User: The target is a carboxymuconolactone decarboxylase-like domain-containing protein: MNEEKETCQVKQETAAGNREKLSIYENESIRSNIEQLTIELSEQKEFNHFILDEKQKAISTLSSLITKGNCDEELKTHFEQALHIGLSVIEIMEIIKHCTKVAGFPHSINALFIFQNLLDENK
The starting binder is a nanobody: EVKLVESGGGLVQPGGSLRLSCAASGSISSLQIIGWYRQTPGKQRDLVADITSEGFKFYGDSVKGRFTISRDNTKNTVYLQMNSLKPEDTAVYYCYGRTDDFVEYWGQGTQVTVSS

Predicted structure:
């Protein structure tokens, strides 16, 4: 019997670990940005500036809510916002389909049901 | 490239109605979003209503149930029907359009004043 799970493993980290040995983190600007984000996350700050455009942020939010599950009202709200930003019905359906391999069919089917009901309410 | 021109503003008594029009130069079907924002002095522009190219309509909370947005692609025009007007609706109303790649267009604005 394999006592060790290979899926979603979290690598143990030491003080000399992943951050200091990665060559990309030797870049001062990148290191400073990561350190600042770590502080902001620990302080639970709201984030106001992104390089991602509004459609890219909407895709990320929808994918997170679909995968998390048990977020039906929040997911409905974010479907509405995605439509308002300008994601098409077809694009949103593709997001739901794409999430299947991470979220599984039950989460994707639940998301599709919520989206279909939203579309029916807006007719 | 797209030019937006508002009309229909004016003075009206509380409880009254106005209909704003926004005429677009070029096809409004090229805009992903078209609608209306309003601004009072010293404040940011707030969404009043807009409509997507697929026909989804969105309203600011303070105007839901009182205002109706519509578009007529054959006339290249978007309309805002404003009913049950309140003094708080007093503002400059701007036609707003945005392309799918987030290029924004603003009209010059039309004053709406609700006063007894």
């Amino acid at each position: 019997m394999n006592e060790e799970k290979e899926t979603c493993q979290v690598k143990q980290e030491t003080a000399a670990g992943n951050r200091e040995k990665l060559s990309i983190y030797e870049n001062e600007s990148i290191r400073s940005n990561i350190e600042q984000l770590t502080i902001e996350l620990s302080e639970q700050k709201e984030f106001n500036h992104f390089i991602l455009d509004e459609k890219q942020k909407a895709i990320s939010t929808l994918s997170s809510l679909i995968t998390k599950g048990n977020c039906d009202e929040e997911l409905k709200t974010h479907f509405e916002q995605a439509l308002h930003i300008g994601l098409s019905v077809i694009e949103i359906m593709e997001i739901i389909k794409h999430c299947t391999k991470v979220a599984g069919f039950p989460h994707s089917i639940n998301a599709l049901f919520i989206f279909q009901n939203l579309l029916d309410e807006n007719k | 490239e797209v030019k937006l021109v508002e009309s229909g503003g004016g003075l009206v008594q509380p409880g009254g109605s106005l209909r704003l029009s926004c005429a677009a130069s070029g096809s409004i079907s090229s805009l992903q979003i078209i609608g209306w924002y309003r601004q009072t002095p010293g404040k940011q522009r707030d969404l009043v209503a807009d409509i997507t190219s697929e026909g989804f309509k969105f309203y600011g909370d303070s105007v839901k149930g009182r205002f109706t947005i519509s578009r007529d692609n054959t006339k290249n025009t978007v309309y805002l029907q404003m009913n049950s007007l309140k003094p708080e609706d007093t503002a400059v109303y701007y036609c707003y359009g945005r392309t799918d790649d987030f290029v924004e267009y603003w009209g010059q604005g039309t004053q709406v004043t609700v006063s007894s």
Where do they meet?

Model: The site centres on target residues Glu80 to Val89, spanning a helix end and a loop, flanked by Glu54, Lys55 and the region around Leu119. Numbering is sequential along each chain, not an antibody scheme. All structures and binding effects here are computed, not measured.

User: What does Phe56→Leu + Phe102→Gln do to the binder?

Model: It ranks worse than the parent, meaning the best design so far. In CDR2, Phe56 rests against target Leu83, Val89, Leu119 and Asn122; in CDR3, Phe102 touches target Glu54. The variant cannot be placed reliably, and either lost ring could be responsible.

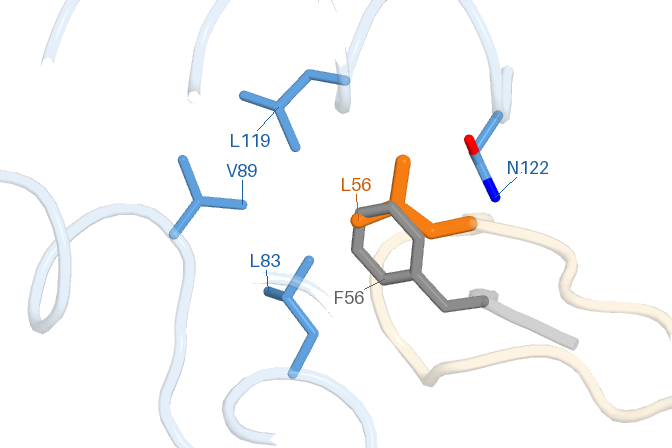
Phe56→Leu, with the old side chain gray, the new one orange, and target Leu83, Val89, Leu119 and Asn122 blue. These views use one predicted model apiece and draw its polar contacts as dashes; the text goes by what most predictions agree on, which may be fewer bonds.

User: And Phe56→Asn alone?

Model: This is predicted to impair binding. Its contacts are uncertain, but a small polar amide probably covers that largely hydrophobic patch poorly.

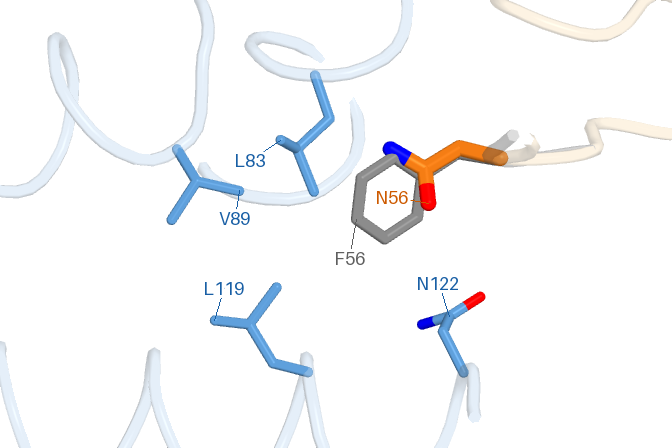
Phe56→Asn, overlaid on the parent's pose, beside target Leu83, Val89, Leu119 and Asn122.

User: What about Gln32→Thr + Phe58→Asn?

Model: The design scores below the parent. Gln32, in CDR1, hydrogen-bonds to the target's Gly86 backbone, while Phe58, in CDR2, lies against target Glu80, Leu83 and His84. Shorter side chains may not reach these partners, though the new arrangement is unclear.

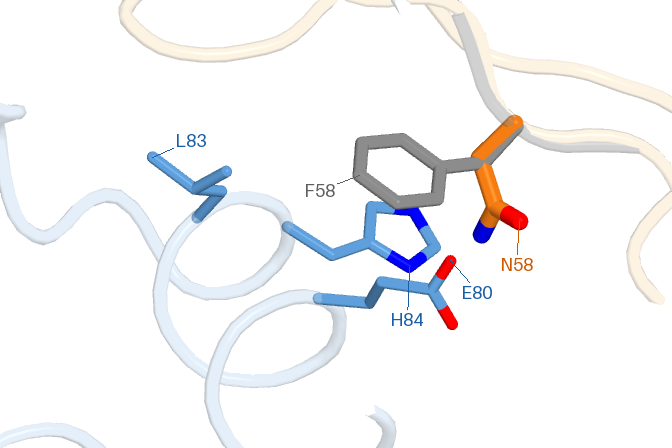
Phe58→Asn, overlaid on the parent's pose, with target Glu80, Leu83 and His84.

User: How does Asp100→Asn fare?

Model: It is predicted to improve binding and becomes the parent. This CDR3 residue trades a salt bridge with target Lys55 for a hydrogen bond, and binder Phe102 gains contact with target Asp53. Removing a negative charge may ease repulsion from the target's Asp53 and Glu54.

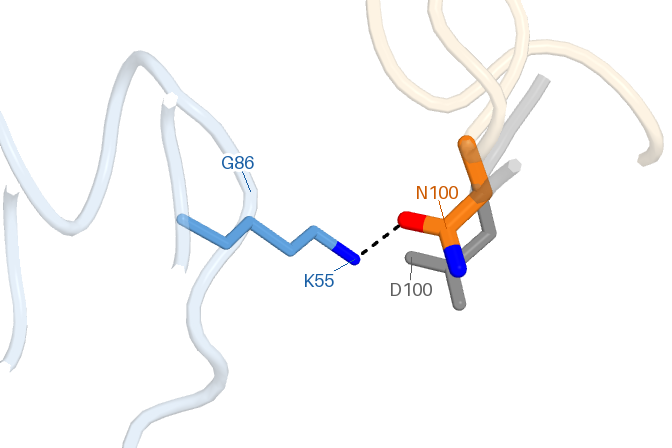
Asp100→Asn with target Lys55 and Gly86.

User: What happens with Glu54→Gln + Phe102→Asn?

Model: The pair is expected to reduce affinity. The binder's Glu54 touches target Ser88 and hydrogen-bonds to the Val89 backbone; Phe102 now meets target Asp53, Glu54, Lys55 and Ile85. A weaker hydrogen-bond acceptor or lost ring packing could matter, but no dependable structure settles it.

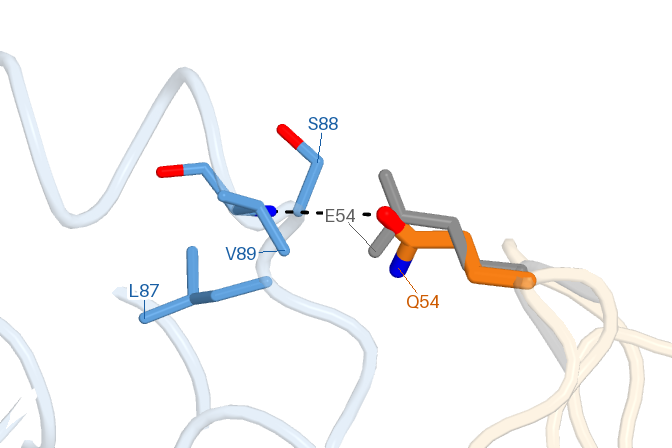
Binder Glu54→Gln with target Leu87, Ser88 and Val89.

User: And Glu54→Asn + Asn100→Ser?

Model: That ranks far worse. Both side chains shorten, possibly putting the target's Val89 backbone and Lys55 beyond hydrogen-bonding reach, although their new positions are uncertain.

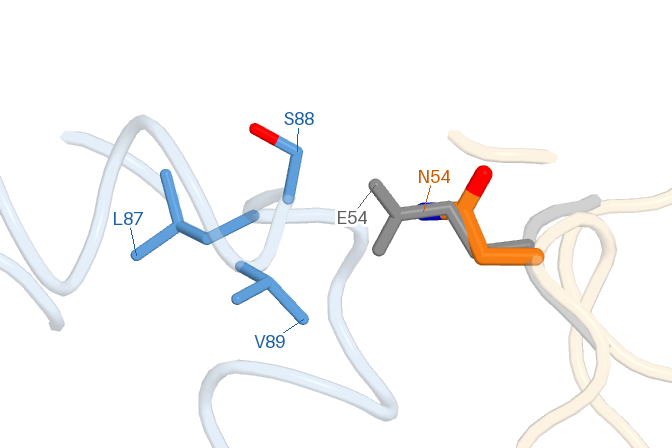
Binder Glu54→Asn with target Leu87, Ser88 and Val89.

User: What does Phe56→Tyr do?

Model: It is predicted to destabilize the complex. Tyrosine keeps the ring but adds a hydroxyl, which may be costly to bury near target Leu83, Val89 and Leu119. The model is too uncertain to confirm that.

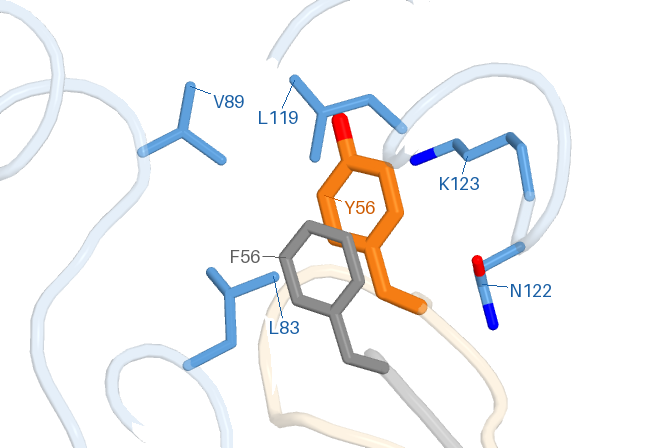
Phe56→Tyr among target Leu83, Val89, Leu119, Asn122 and Lys123.

User: How about Asp50→Glu + Asn100→Thr?

Model: It scores far below the parent. Asp50, in CDR2, touches and hydrogen-bonds to target His84, and Asn100 bonds to target Lys55. One substitution lengthens an acid and the other introduces branching; their contacts are unresolved and their effects cannot be separated.

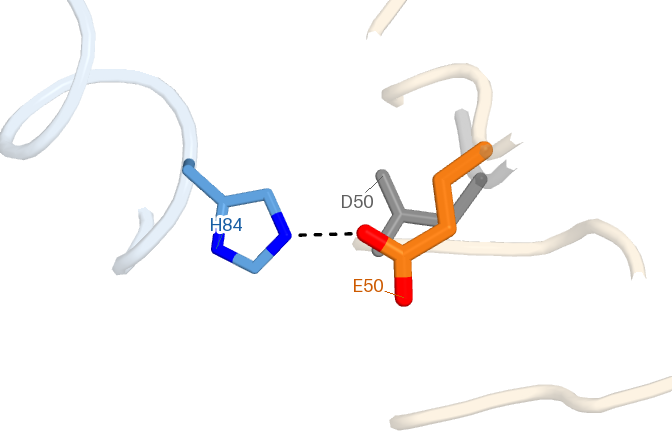
Asp50→Glu beside target His84.

User: And Ile33→Phe + Phe102→Tyr?

Model: These are expected to reduce affinity sharply. Ile33, in CDR1, sits against target His84, and Phe102 against target Asp53 to Lys55 and Ile85. Both replacements are larger, so crowding is plausible, though no trustworthy placement emerges.

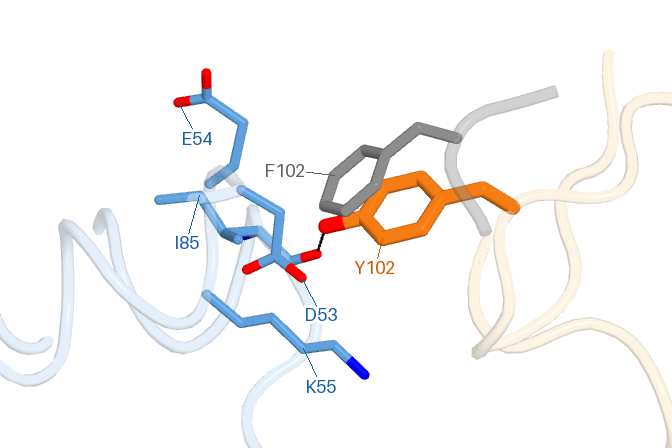
Phe102→Tyr with target Asp53, Glu54, Lys55 and Ile85.

User: What about Gln32→Trp + Ile33→Leu?

Model: This design ranks far better, and both substitutions carry forward. In the parent, Gln32 only touches target Gly86. Trp32 hydrogen-bonds to the backbone of target Leu83 and His84 and lies across Leu83, Gly86, Leu87 and Ser88, while Leu33 keeps the His84 contact. Nearby packing shifts, and binder Arg98 gains a bond to the His84 backbone. Glycine leaves the target's backbone exposed, which plausibly suits a broad indole with an NH donor, but Leu33 may contribute too.

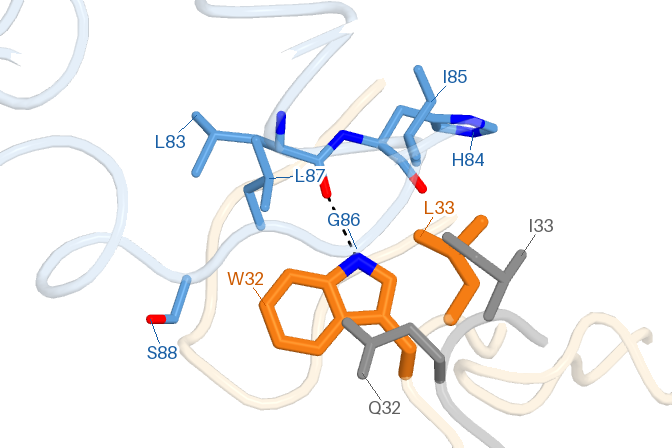
Gln32→Trp + Ile33→Leu along target Leu83 to Ser88.

User: How does Arg98→Thr + Asn100→Thr compare?

Model: It is predicted to impair binding severely. Arg98, in CDR3, bonds to the backbone of target His84 and Ile85, and Asn100 now rests against target Lys55. Arginine suits the free carbonyls at a helix end, which threonine probably cannot reach, but the variant's geometry is unresolved. Asn100→Thr also appears in an earlier poor design and may share the blame.

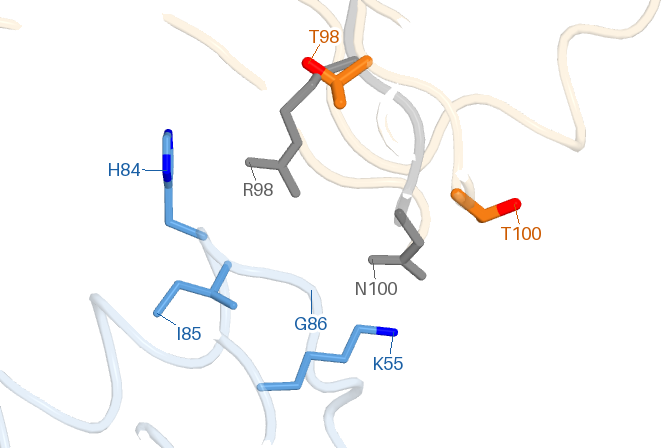
Arg98→Thr + Asn100→Thr, overlaid on the parent's pose, with target Lys55, His84, Ile85 and Gly86.

User: And Phe58→Lys + Phe102→Asp?

Model: The result ranks far worse. Charges replace rings that cover target Glu80, Leu83 and His84 on one side and target Glu54 and Ile85 on the other. Without a reliable structure, lost packing and repulsion between Asp102 and the target's acids remain inferences.

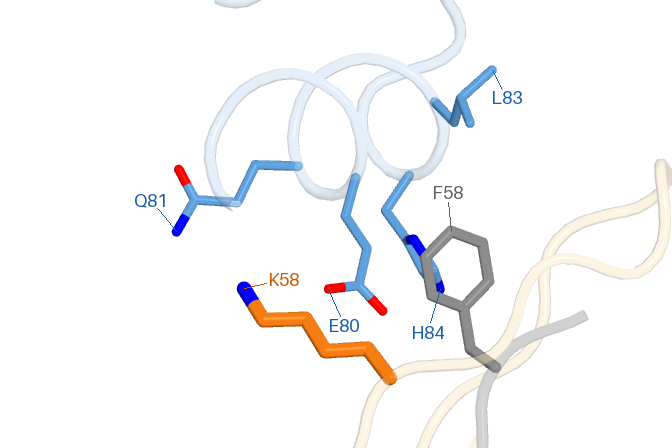
Phe58→Lys with target Glu80, Gln81, Leu83 and His84.

User: What does Trp32→Arg do?

Model: It is predicted to destabilize the complex greatly. Where arginine settles is unclear; it can donate hydrogen bonds, but probably cannot reproduce the rigid indole's fit over target Gly86 to Ser88.

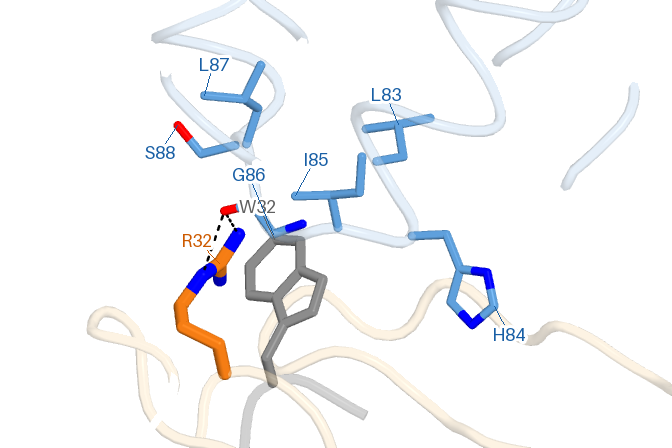
Trp32→Arg along target Leu83 to Ser88.

User: And Trp32→Lys + Phe56→Tyr?

Model: This scores far below the parent. It removes the indole from the target loop and adds a hydroxyl where Phe56 meets target Leu83, Leu118, Leu119 and Asn122. The new contacts are unknown, but the earlier single substitutions suggest both positions contribute.

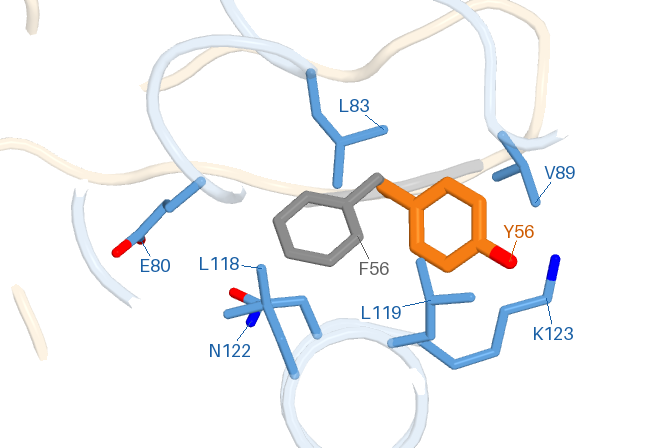
Phe56→Tyr with target residues including Leu83, Leu118, Leu119 and Asn122.

User: What about Asp50→Glu + Ser53→Ile?

Model: The pair is expected to enhance affinity and gives the new parent. Glu50 hydrogen-bonds to target His84 as Asp50 does, and neither serine nor isoleucine at CDR2 position 53 touches the target consistently. The contacts therefore do not explain the gain. Glu50 also occurs in a much poorer design, showing how little a pair reveals about one member.

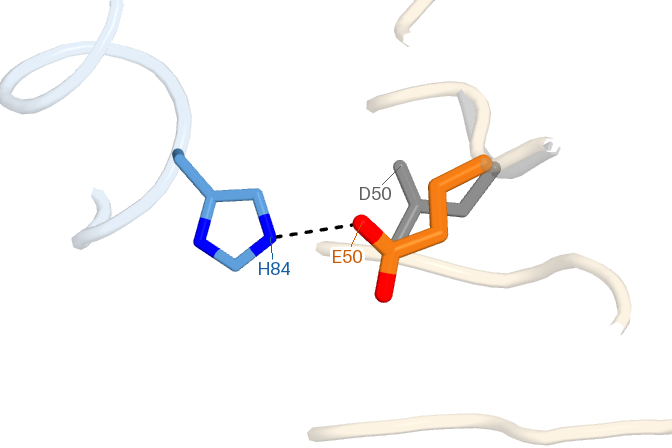
Asp50→Glu beside target His84.

User: How does Trp32→Leu + Arg98→Phe fare?

Model: It ranks far worse. Together, Trp32 and Arg98 bond to the backbone of target Leu83, His84 and Ile85. Neither new side chain can donate a hydrogen bond, a likely cost, although the variant's placement is doubtful.

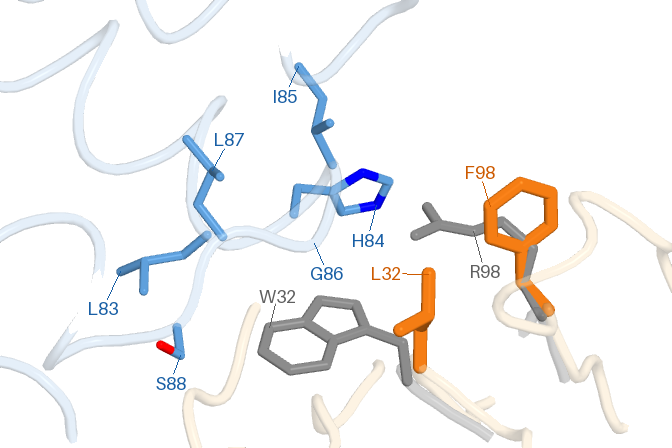
Trp32→Leu + Arg98→Phe, overlaid on the parent's pose, along target Leu83 to Ser88.

User: And Trp32→Ser?

Model: That is predicted to impair binding. Tryptophan bonds to the backbone of target Leu83 and His84 and covers Gly86 to Ser88, whereas serine makes no lasting contact, presumably because it is too short.

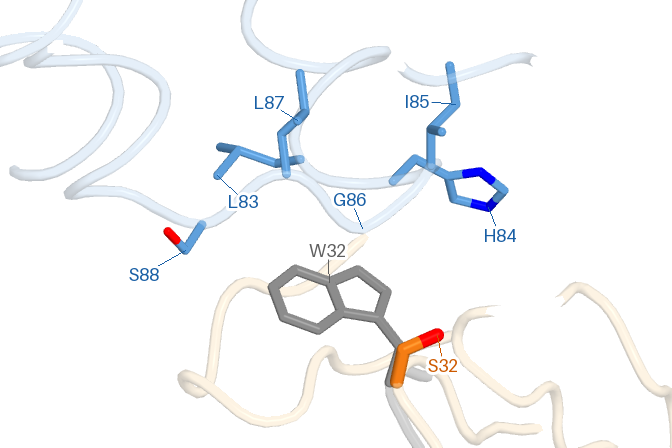
Trp32→Ser along target Leu83 to Ser88.

User: Which design is best overall?

Model: The one carrying Gln32→Trp + Ile33→Leu + Asp50→Glu + Ser53→Ile + Asp100→Asn. It ranks far better than the start, and its predicted interface is moderately confident. Its sequence is: EVKLVESGGGLVQPGGSLRLSCAASGSISSLWLIGWYRQTPGKQRDLVAEITIEGFKFYGDSVKGRFTISRDNTKNTVYLQMNSLKPEDTAVYYCYGRTNDFVEYWGQGTQVTVSS

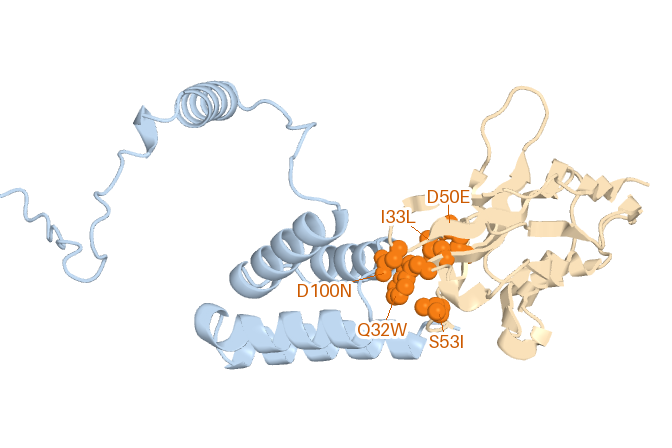
The final complex, with the target pale blue, the binder pale orange, and side chains that differ from the start as orange spheres.

User: What does this target want from a binder?

Model: The predictions favor hydrogen-bond donors facing the target's backbone at Leu83 to Ile85, supplied by binder Trp32 and Arg98, with the indole also covering the adjoining loop. They favor phenylalanine at binder position 56, against target Leu83, Leu118 and Leu119, and neutral asparagine over aspartate at 100.

Support for Arg98 and the remaining positions is less direct, coming from paired substitutions and modelled contacts. Binder Leu33, Phe58 and Glu50 surround target His84 with hydrophobic surface and an acid. Binder Glu54 bonds to the target's Val89 backbone, Phe102 covers target Glu54 and Ile85, and Lys57, never varied, bonds to target Asn122 and Lys123.

The predictions disfavor arginine or serine at binder position 32 and polar groups at 56, even tyrosine's hydroxyl. Designs that make 58 or 102 polar, neutralize 54, replace Arg98, or put serine or threonine at 100 also rank worse, though always alongside a second substitution.